The target was the TPM domain-containing protein from Mycobacterium.

Target sequence, possibly one domain of the protein: MLSPDERREVERALAALRDGRGIRLWVVYVKDFGGLKPFRWAEDTMRANGFGETDAILAVATEDRTFSFRVPGAAINGTGIDVETIRRDGIGPAVARREWPRAAIAAARGLNMTPG

Starting antibody Fv, numbered sequentially along each chain: VH: QVQLQQSDAELVKPGASVKISCKASGYNVTKYYIHWVKQKPEQGLEWIGYILIGNGNTKYNEKFKGKATLTADKSSSTAYMQLNSLTSEDSAVYFCKMGYFAYWGQGTTLTVSS VL: DIVMTQSQKFMSTSLGNRVSVTCKASQNVFFFLAWFQQKPGQSPKTLIYSTSKRASGVPDRFTGSGSGTDFTLTINNVQSEDLAEYFCQQAFSESLTFGGGTKLEIK

Structure prediction before any mutation:
Amino acid sequence: MLSPDERREVERALAALRDGRGIRLWVVYVKDFGGLKPFRWAEDTMRANGFGETDAILAVATEDRTFSFRVPGAAINGTGIDVETIRRDGIGPAVARREWPRAAIAAARGLNMTPG
Amino acid sequence: QVQLQQSDAELVKPGASVKISCKASGYNVTKYYIHWVKQKPEQGLEWIGYILIGNGNTKYNEKFKGKATLTADKSSSTAYMQLNSLTSEDSAVYFCKMGYFAYWGQGTTLTVSS
Amino acid sequence: DIVMTQSQKFMSTSLGNRVSVTCKASQNVFFFLAWFQQKPGQSPKTLIYSTSKRASGVPDRFTGSGSGTDFTLTINNVQSEDLAEYFCQQAFSESLTFGGGTKLEIK
């Protein structure tokens, strides 16, 4: 899915997010969501894997070019982070263009921003 | 709320080295990257690299590898940039800044003169 | 590296006018774009982050717009204190890059 350089760049962005915000962002690429709506697939996956209050997920169905980006409110409470902007202006455009590493980077960088 | 205080201006001779400091204060400053930026009037702003005070992780602009060395002291929340083998091309104002967008230090003017 | 281009190096205007400073990225930077103001002899000050979000304390006459590769800082009702140089910066890549700057002069 990702080249070695792309994987390293994504991993650095995820590490920076953990270091800065204490958020562990799980990035999952699948072929499709098996007939489930993206929201449902992501919610089931979070539950099955015992996600905590600071665990977020970006799930991408690469054939369908759909995604779900789930961020617990507790993880960003009081930060001013605008999750819908991240979905609409970062992740969505990247997924639509099949720019898989950029979708993950946009998610991680968006969550790690320092609002002025 | 967040403040970045840089060390005083430096006047040095060609070939010397200098170490510029950036002391960070405020909430969770060890969790943010400190970026270093060079500004010359004719050449604009150039990104040198970053360091995360909390663990010392760095990344450099390729142009500045060998010229700049970034270090940090977590206990004093201070980042450092050492510039080596100075020439007149290194004369500039150097800024530290916190995070991707946010706070800038006041700048440190470096003059390299024979 | 992502090259940031501000095609206008100088702009001149009168008090009360509206001006637009443009910035173009060589690659898609999505919404990861900031605008800085630098007055003579001072350090840069953040005006706009995330393309359109005003930094704390910045008057609402400063607005940011755009996406992807094309971005605009608009200054409405220009005031004498707006005499400054304006830079854009992308933060999508690890390697930050800056526009060359646009100096705003007030007649």
């Amino acid at each position: 899915m990702l080249s070695p350089d792309e994987r390293r760049e994504v991993e650095r962005a995820l590490a920076a997010l953990r270091d800065g915000r204490g958020i562990r962002l799980w990035v999952v690429y699948v072929k499709d969501f098996g007939g489930l709506k993206p929201f449902r697939w992501a919610e089931d996956t979070m539950r099955a894997n015992g996600f905590g209050e600071t665990d977020a997920i970006l799930a991408v169905a690469t054939e369908d070019r759909t995604f779900s980006f789930r961020v617990p409110g507790a993880a960003i409470n009081g930060t001013g982070i605008d999750v819908e902007t991240i979905r609409r202006d970062g992740i969505g455009p990247a997924v639509a263009r099949r720019e898989w590493p950029r979708a993950a980077i946009a998610a991680a960088r968006g969550l790690n921003m320092t609002p002025g | 709320q967040v403040q970045l205080q840089q060390s005083d201006a430096e006047l040095v001779k060609p070939g010397a080295s200098v170490k510029i400091s950036c002391k960070a204060s405020g909430y969770n400053v060890t969790k943010y990257y400190i970026h270093w930026v060079k500004q010359k009037p004719e050449q604009g702003l150039e990104w040198i690299g970053y360091i995360l005070i909390g663990n010392g992780n760095t990344k450099y602009n390729e142009k500045f590898k060998g010229k700049a060395t970034l270090t940090a002291d977590k206990s004093s929340s201070t980042a450092y940039m050492q510039l080596n083998s100075l020439t007149s091309e290194d004369s500039a104002v150097y800024f530290c800044k916190m995070g991707y967008f946010a706070y800038w230090g006041q700048g440190t003017t470096l003059t390299v003169s024979s | 590296d992502i090259v940031m281009t501000q095609s206008q190096k100088f702009m001149s205007t009168s008090l009360g006018n509206r001006v637009s400073v443009t910035c173009k990225a060589s690659q898609n930077v999505f919404f990861f774009l900031a605008w800085f103001q630098q007055k003579p002899g001072q350090s840069p000050k953040t005006l706009i982050y995330s393309t359109s979000k005003r930094a704390s304390g910045v008057p609402d006459r400063f607005t940011g717009s755009g996406s992807g590769t094309d971005f605009t800082l608009t200054i409405n009702n220009v005031q004498s204190e707006d005499l400054a140089e304006y830079f854009c910066q992308q933060a999508f890549s690890e390697s930050l890059t800056f526009g060359g700057g646009t100096k705003l002069e007030i007649k």

Every structure and outcome here is a computed prediction, and none was measured in the laboratory.

The first step paired heavy L52M with light S93E and was predicted to destabilize the complex. Heavy Leu52, in CDR-H2, had rested against the target's Asp19, while light Ser93, in CDR-L3, only grazed the target's Arg109. A glutamate near an arginine sounds attractive, but the variant could not be placed reliably on the target, so we had no new contacts to explain the loss. The starting design remained our reference, the best so far and the basis for each comparison.

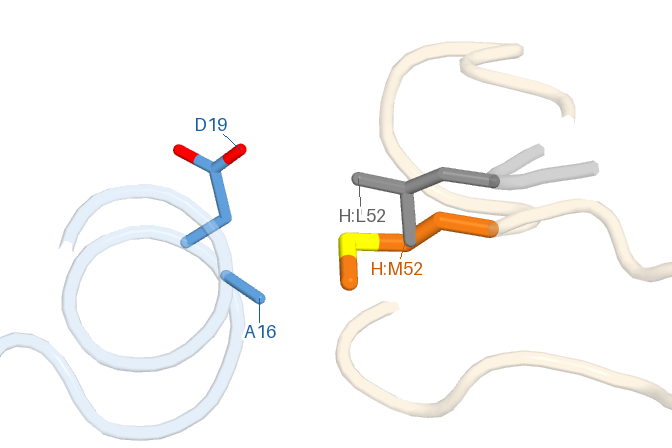
Heavy L52M near the target's Ala16 and Asp19, with the old side chain gray, the new one orange and target residues blue. Dashes in these pictures mark polar contacts in a single prediction; the discussion ignores those that don't recur across predictions.

Light A91D and E94D came next, and the prediction was a greatly destabilized complex. In CDR-L3, Ala91 had brushed the target's Arg109, and Glu94 had packed against its Arg12 and formed a salt bridge with it. No dependable binding geometry emerged for the variant. Aspartate keeps glutamate's charge but has less reach, and at position 91 it may have put a charge in cramped surroundings. Either could have done the damage, and we kept neither.

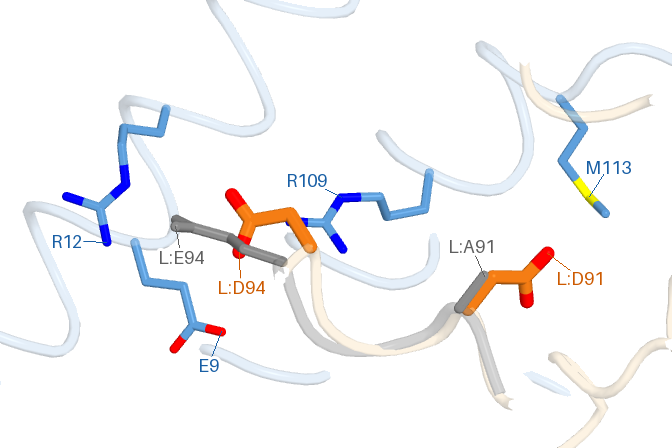
Light E94D and A91D laid onto the earlier design's pose, with the target's Glu9, Arg12, Arg109 and Met113.

Heavy Y32I with light F30Y was predicted to stabilize the complex. The light CDR-L1 ring kept its packing on the target's Gly90, Pro93, Ala94 and Arg102, and its new hydroxyl allowed a hydrogen bond to the target's Glu99. In CDR-H1, Ile32 barely reached the target's Thr114, where the tyrosine had packed. Light Lys53 also settled against the target's Asp82. The added hydrogen bond is a tempting explanation, although the two substitutions were not separated. Both entered the reference.

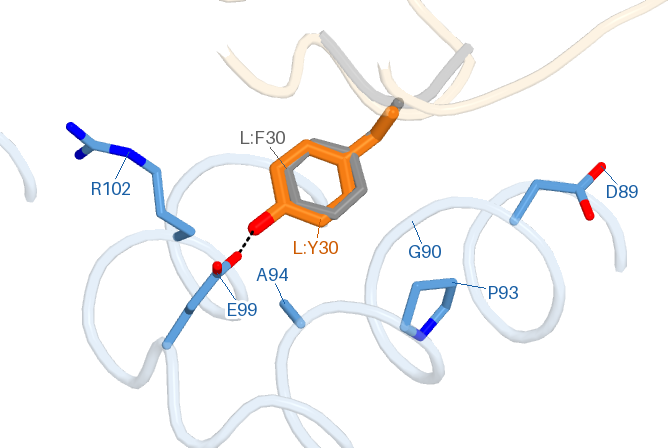
Light F30Y with the target's Asp89, Gly90, Pro93, Ala94, Glu99 and Arg102.

Light S50W, in CDR-L2, left the predicted stability about the same. The serine had scarcely touched the target's Met113, whereas tryptophan spread across its Asp82, Thr85, Ile86, Gly110 and Met113. Why no benefit? Light Phe31 lost its packing on Met113, and light Lys53 its packing on Thr85, so the large ring may simply have taken over surface its neighbors already covered. The reference kept its serine.

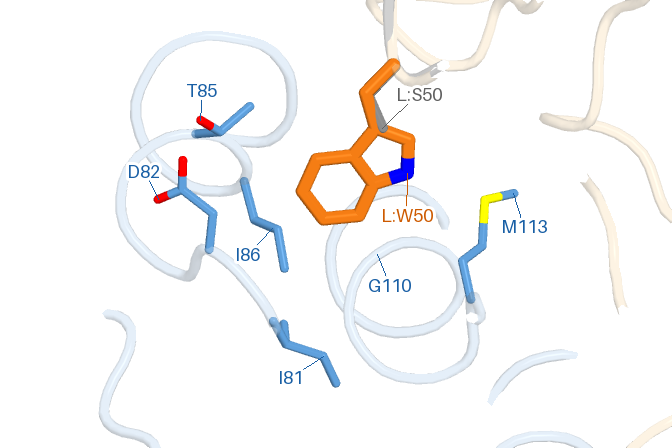
Light S50W with the target's Ile81, Asp82, Thr85, Ile86, Gly110 and Met113.

We then came to light N28T and F32V, both in CDR-L1, which together were predicted neither to stabilize nor to destabilize the complex appreciably. Position 28 stayed peripheral, trading faint contact with the target's Arg97 and Glu99 for faint contact with its Arg102. Valine at 32 held on to the target's Arg109 and Met113 but gave up Ala106 and Gly110. Light Phe31 picked up Gly110, perhaps compensating, amid other gains and losses in both chains. A smaller hydrophobic residue seemed tolerable here, but the pair was not adopted.

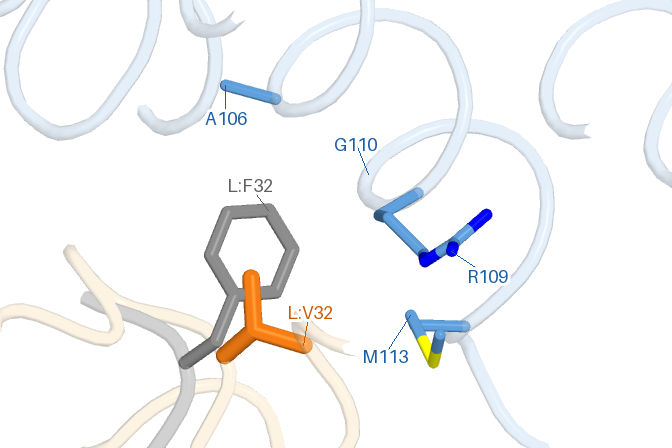
Light F32V with the target's Ala106, Arg109, Gly110 and Met113.

With light S50D, the modelled complex was about as stable as the reference. Aspartate, like serine, only skimmed the target's Met113. Some packing disappeared elsewhere, including that of light Lys53 on the target's Asp82, without evident cost. Position 50 had now accepted both a bulky ring and a negative charge, suggesting that little depended on it. Serine stayed.

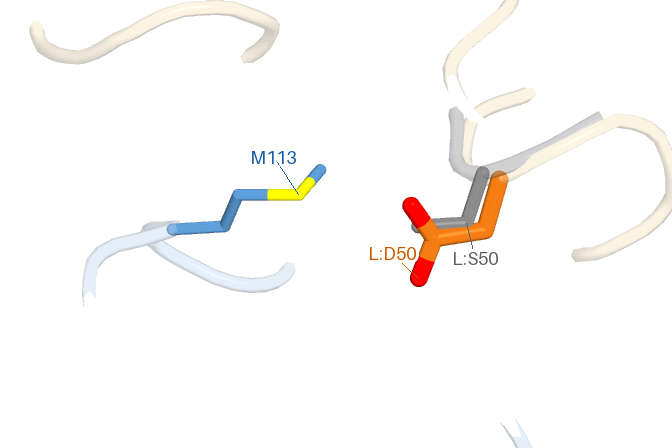
Light S50D beside the target's Met113.

Heavy L52A and light Y30A together were predicted to destabilize the complex. Heavy Ala52 had no consistent target contact, where leucine had met Asp19. Light Ala30 surrendered the tyrosine's broad packing and its hydrogen bond to the target's Glu99, barely reaching Asp89 and Arg102. Heavy Asn57 also lost a hydrogen bond to the target's Asp19. Contacts gained elsewhere, including a backbone hydrogen bond between light Asn28 and the target's Arg102, apparently could not make up for trimming both side chains. We set the pair aside.

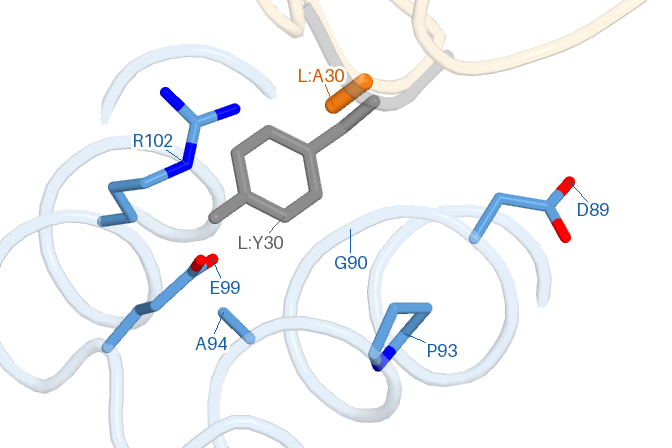
Light Y30A with the target's Asp89, Gly90, Pro93, Ala94, Glu99 and Arg102.

Light F31Y, on its own, was predicted to stabilize the complex. This CDR-L1 ring still lay on the target helix bearing Thr85, Ile86, Asp89 and Gly90, but no longer packed on Met113, and light Lys53 lost its packing on the target's Asp82 and Thr85. A hydroxyl might suit this partly polar surface, yet no new hydrogen bond appeared, and the contacts did not explain the gain. Tyr31 joined the reference.

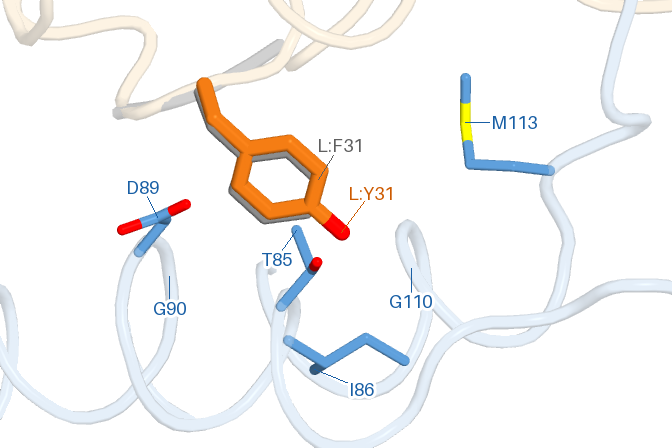
Light F31Y with the target's Thr85, Ile86, Asp89, Gly90, Gly110 and Met113.

For heavy Y103W combined with light F32S, the prediction was strong destabilization. Heavy Tyr103, in CDR-H3, had only brushed the target's Gly116, while light Phe32 had covered its Ala106, Arg109, Gly110 and Met113. The variant had no trustworthy pose. Since valine had been tolerated at light 32, the trouble may have been that serine is both smaller and polar, though the heavy-chain tryptophan could also have been responsible. The reference was unchanged.

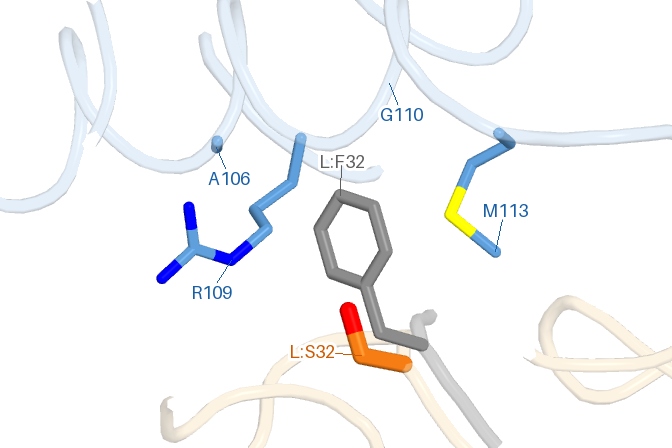
Light F32S laid onto the earlier design's pose, with the target's Ala106, Arg109, Gly110 and Met113.

Heavy F101P and light S93D were predicted to destabilize the complex as well. In CDR-H3, a slight contact with the target's Met113 became a slight contact with its Thr114. Light Asp93 grazed the target's Arg109 just as serine had, without forming a salt bridge. Such small shifts explain little, although proline may have constrained the heavy loop unfavorably. Neither substitution went forward.

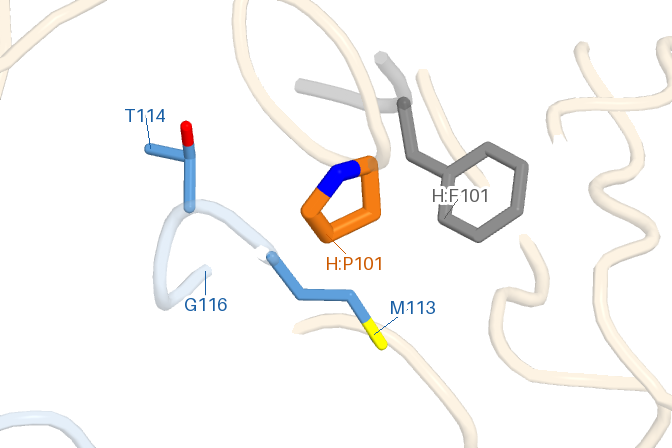
Heavy F101P with the target's Met113, Thr114 and Gly116.

The neighboring CDR-L3 substitutions light F92W and S93Q were predicted to destabilize the complex severely. Phe92 had packed on the target's Arg102, Ile105 and Ala106, with a backbone hydrogen bond to Arg109, the residue that light Ser93 just touched. The variant's placement was too uncertain to interpret. Tryptophan may have been too large for that site, but every replacement of Ser93 had also been part of a loss. We retained both original residues.

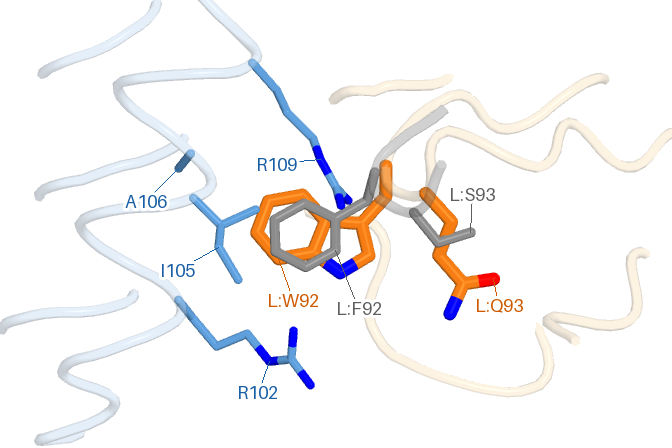
Light F92W and S93Q with the target's Arg102, Ile105, Ala106 and Arg109.

Pairing heavy L52G with light Y31R gave a large predicted destabilization. Glycine removed the side chain that had met the target's Asp19, and arginine replaced the ring lying over its Thr85, Ile86, Asp89 and Gly90. One might have hoped for a salt bridge to Asp89, but no reliable arrangement was found. Lost packing at either site was a plausible cause, and the pair was dropped.

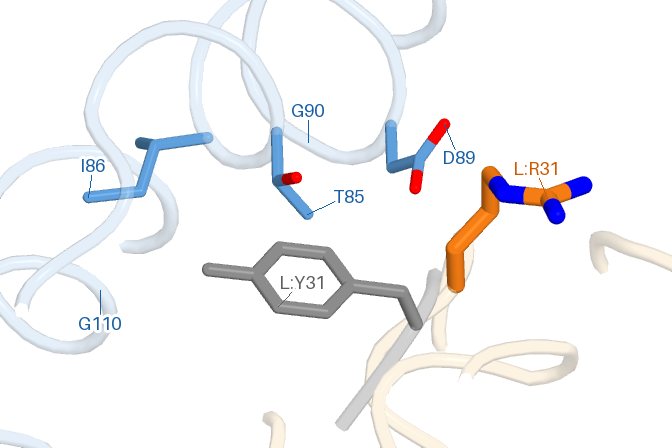
Light Y31R with the target's Thr85, Ile86, Asp89, Gly90 and Gly110.

Heavy Y103T with light Y31N was likewise predicted to leave the complex far less stable, again without a credible pose. Asparagine offers polarity but little of the flat surface that light Tyr31 had laid on the target helix. Heavy Tyr103 hardly touched the target's Gly116, yet might have supported the antibody's own structure. Both positions had now figured in other large losses, so the blame stayed unresolved and both tyrosines remained.

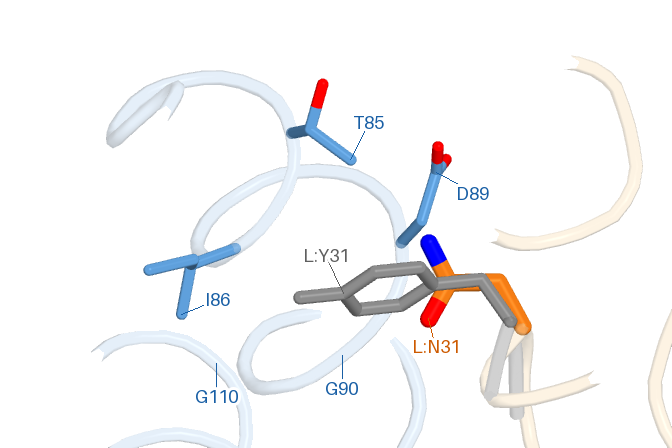
Light Y31N laid onto the earlier design's pose, with the target's Thr85, Ile86, Asp89, Gly90 and Gly110.

Heavy G54K and Y100D together were predicted to stabilize the complex. In CDR-H2, where glycine had made no lasting contact, Lys54 formed a hydrogen bond to the backbone of the target's Asp19. In CDR-H3, Asp100 exchanged the tyrosine's packing on the target's Met113 for a salt bridge with Arg109, and light Ala91 gained a backbone hydrogen bond to that same arginine. Unlike the acids tried at light 91 and 93, this one was seen to pair with the charge. That may have helped, though the credit belonged to the pair, which became part of the reference.

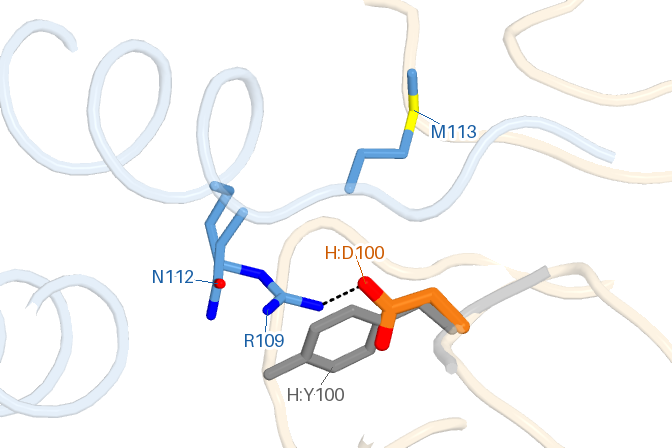
Heavy Y100D with the target's Arg109, Asn112 and Met113.

Heavy N57P with light A91W also yielded a predicted stabilization. Light Trp91 preserved the backbone hydrogen bond to the target's Arg109 and added packing on Met113, which heavy position 100 had just vacated. In CDR-H2, Pro57 gave up asparagine's hydrogen bond to the target's Asp19 and barely touched it. Heavy Lys54 lost its bond to that residue too, and light Tyr49 came off the target's Pro115 and Gly116. Covering the methionine with a large ring may have outweighed these losses, although proline could also have helped by stiffening its loop. Both were kept.

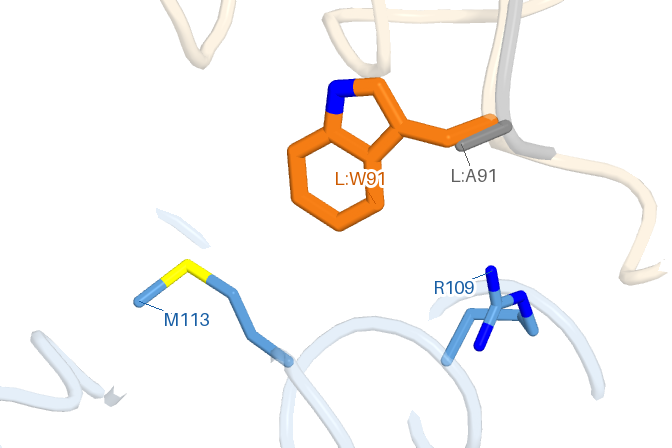
Light A91W with the target's Arg109 and Met113.

That design was the best overall. It carried heavy Y32I, G54K, N57P and Y100D with light F30Y, F31Y and A91W, and was predicted to form a far more stable complex than the start, with a confidently modelled interface.

Its sequence was: VH: QVQLQQSDAELVKPGASVKISCKASGYNVTKIYIHWVKQKPEQGLEWIGYILIKNGPTKYNEKFKGKATLTADKSSSTAYMQLNSLTSEDSAVYFCKMGDFAYWGQGTTLTVSS VL: DIVMTQSQKFMSTSLGNRVSVTCKASQNVYYFLAWFQQKPGQSPKTLIYSTSKRASGVPDRFTGSGSGTDFTLTINNVQSEDLAEYFCQQWFSESLTFGGGTKLEIK

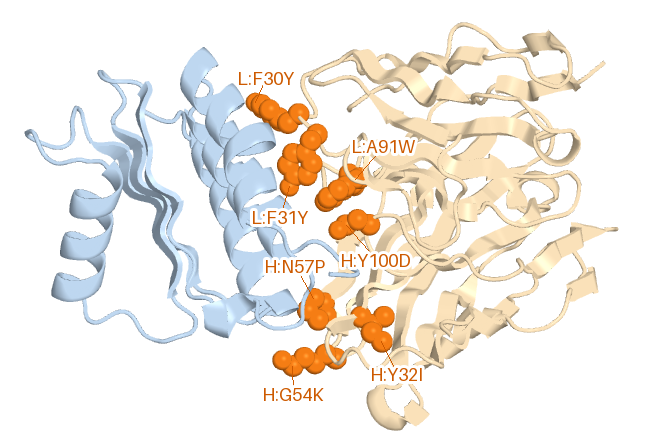
The whole final complex, with the target pale blue, the binder pale orange and side chains that differ from the start as orange spheres.

So what did this target want? The predictions favored a group of light-chain aromatics laid across its helices: Tyr30 over Pro93, Ala94 and Arg102, with a hydrogen bond to Glu99; Tyr31 over Thr85, Asp89 and Gly90; Phe32 over Ala106, Arg109 and Gly110; and Phe92 against Arg102, Ile105 and Ala106. Of the retained substitutions, only light F31Y had been tested alone.

The target's Arg109 was a hub, taking a salt bridge from heavy Asp100, backbone hydrogen bonds from light 91 and 92, and packing from light Glu94. The nearby target loop favored hydrophobic cover, with light Trp91 and heavy Phe101 on Met113, and heavy Tyr27, Phe101 and Ala102 on Pro115. Around these, heavy Lys31, Tyr33 and Leu52 engaged the target's stretch from Ala16 to Arg21, and light Lys53 paired with its Asp82.

The predictions argued against replacing the light rings at 30 to 32 with alanine or nonaromatic polar residues, enlarging light Phe92, adding acids to CDR-L3, putting proline at heavy 101, or disturbing heavy Leu52, heavy Tyr103 or light Ser93. All of those cautions came from paired substitutions, so none convicted a single residue. Extra bulk or charge at light 50 brought no predicted benefit.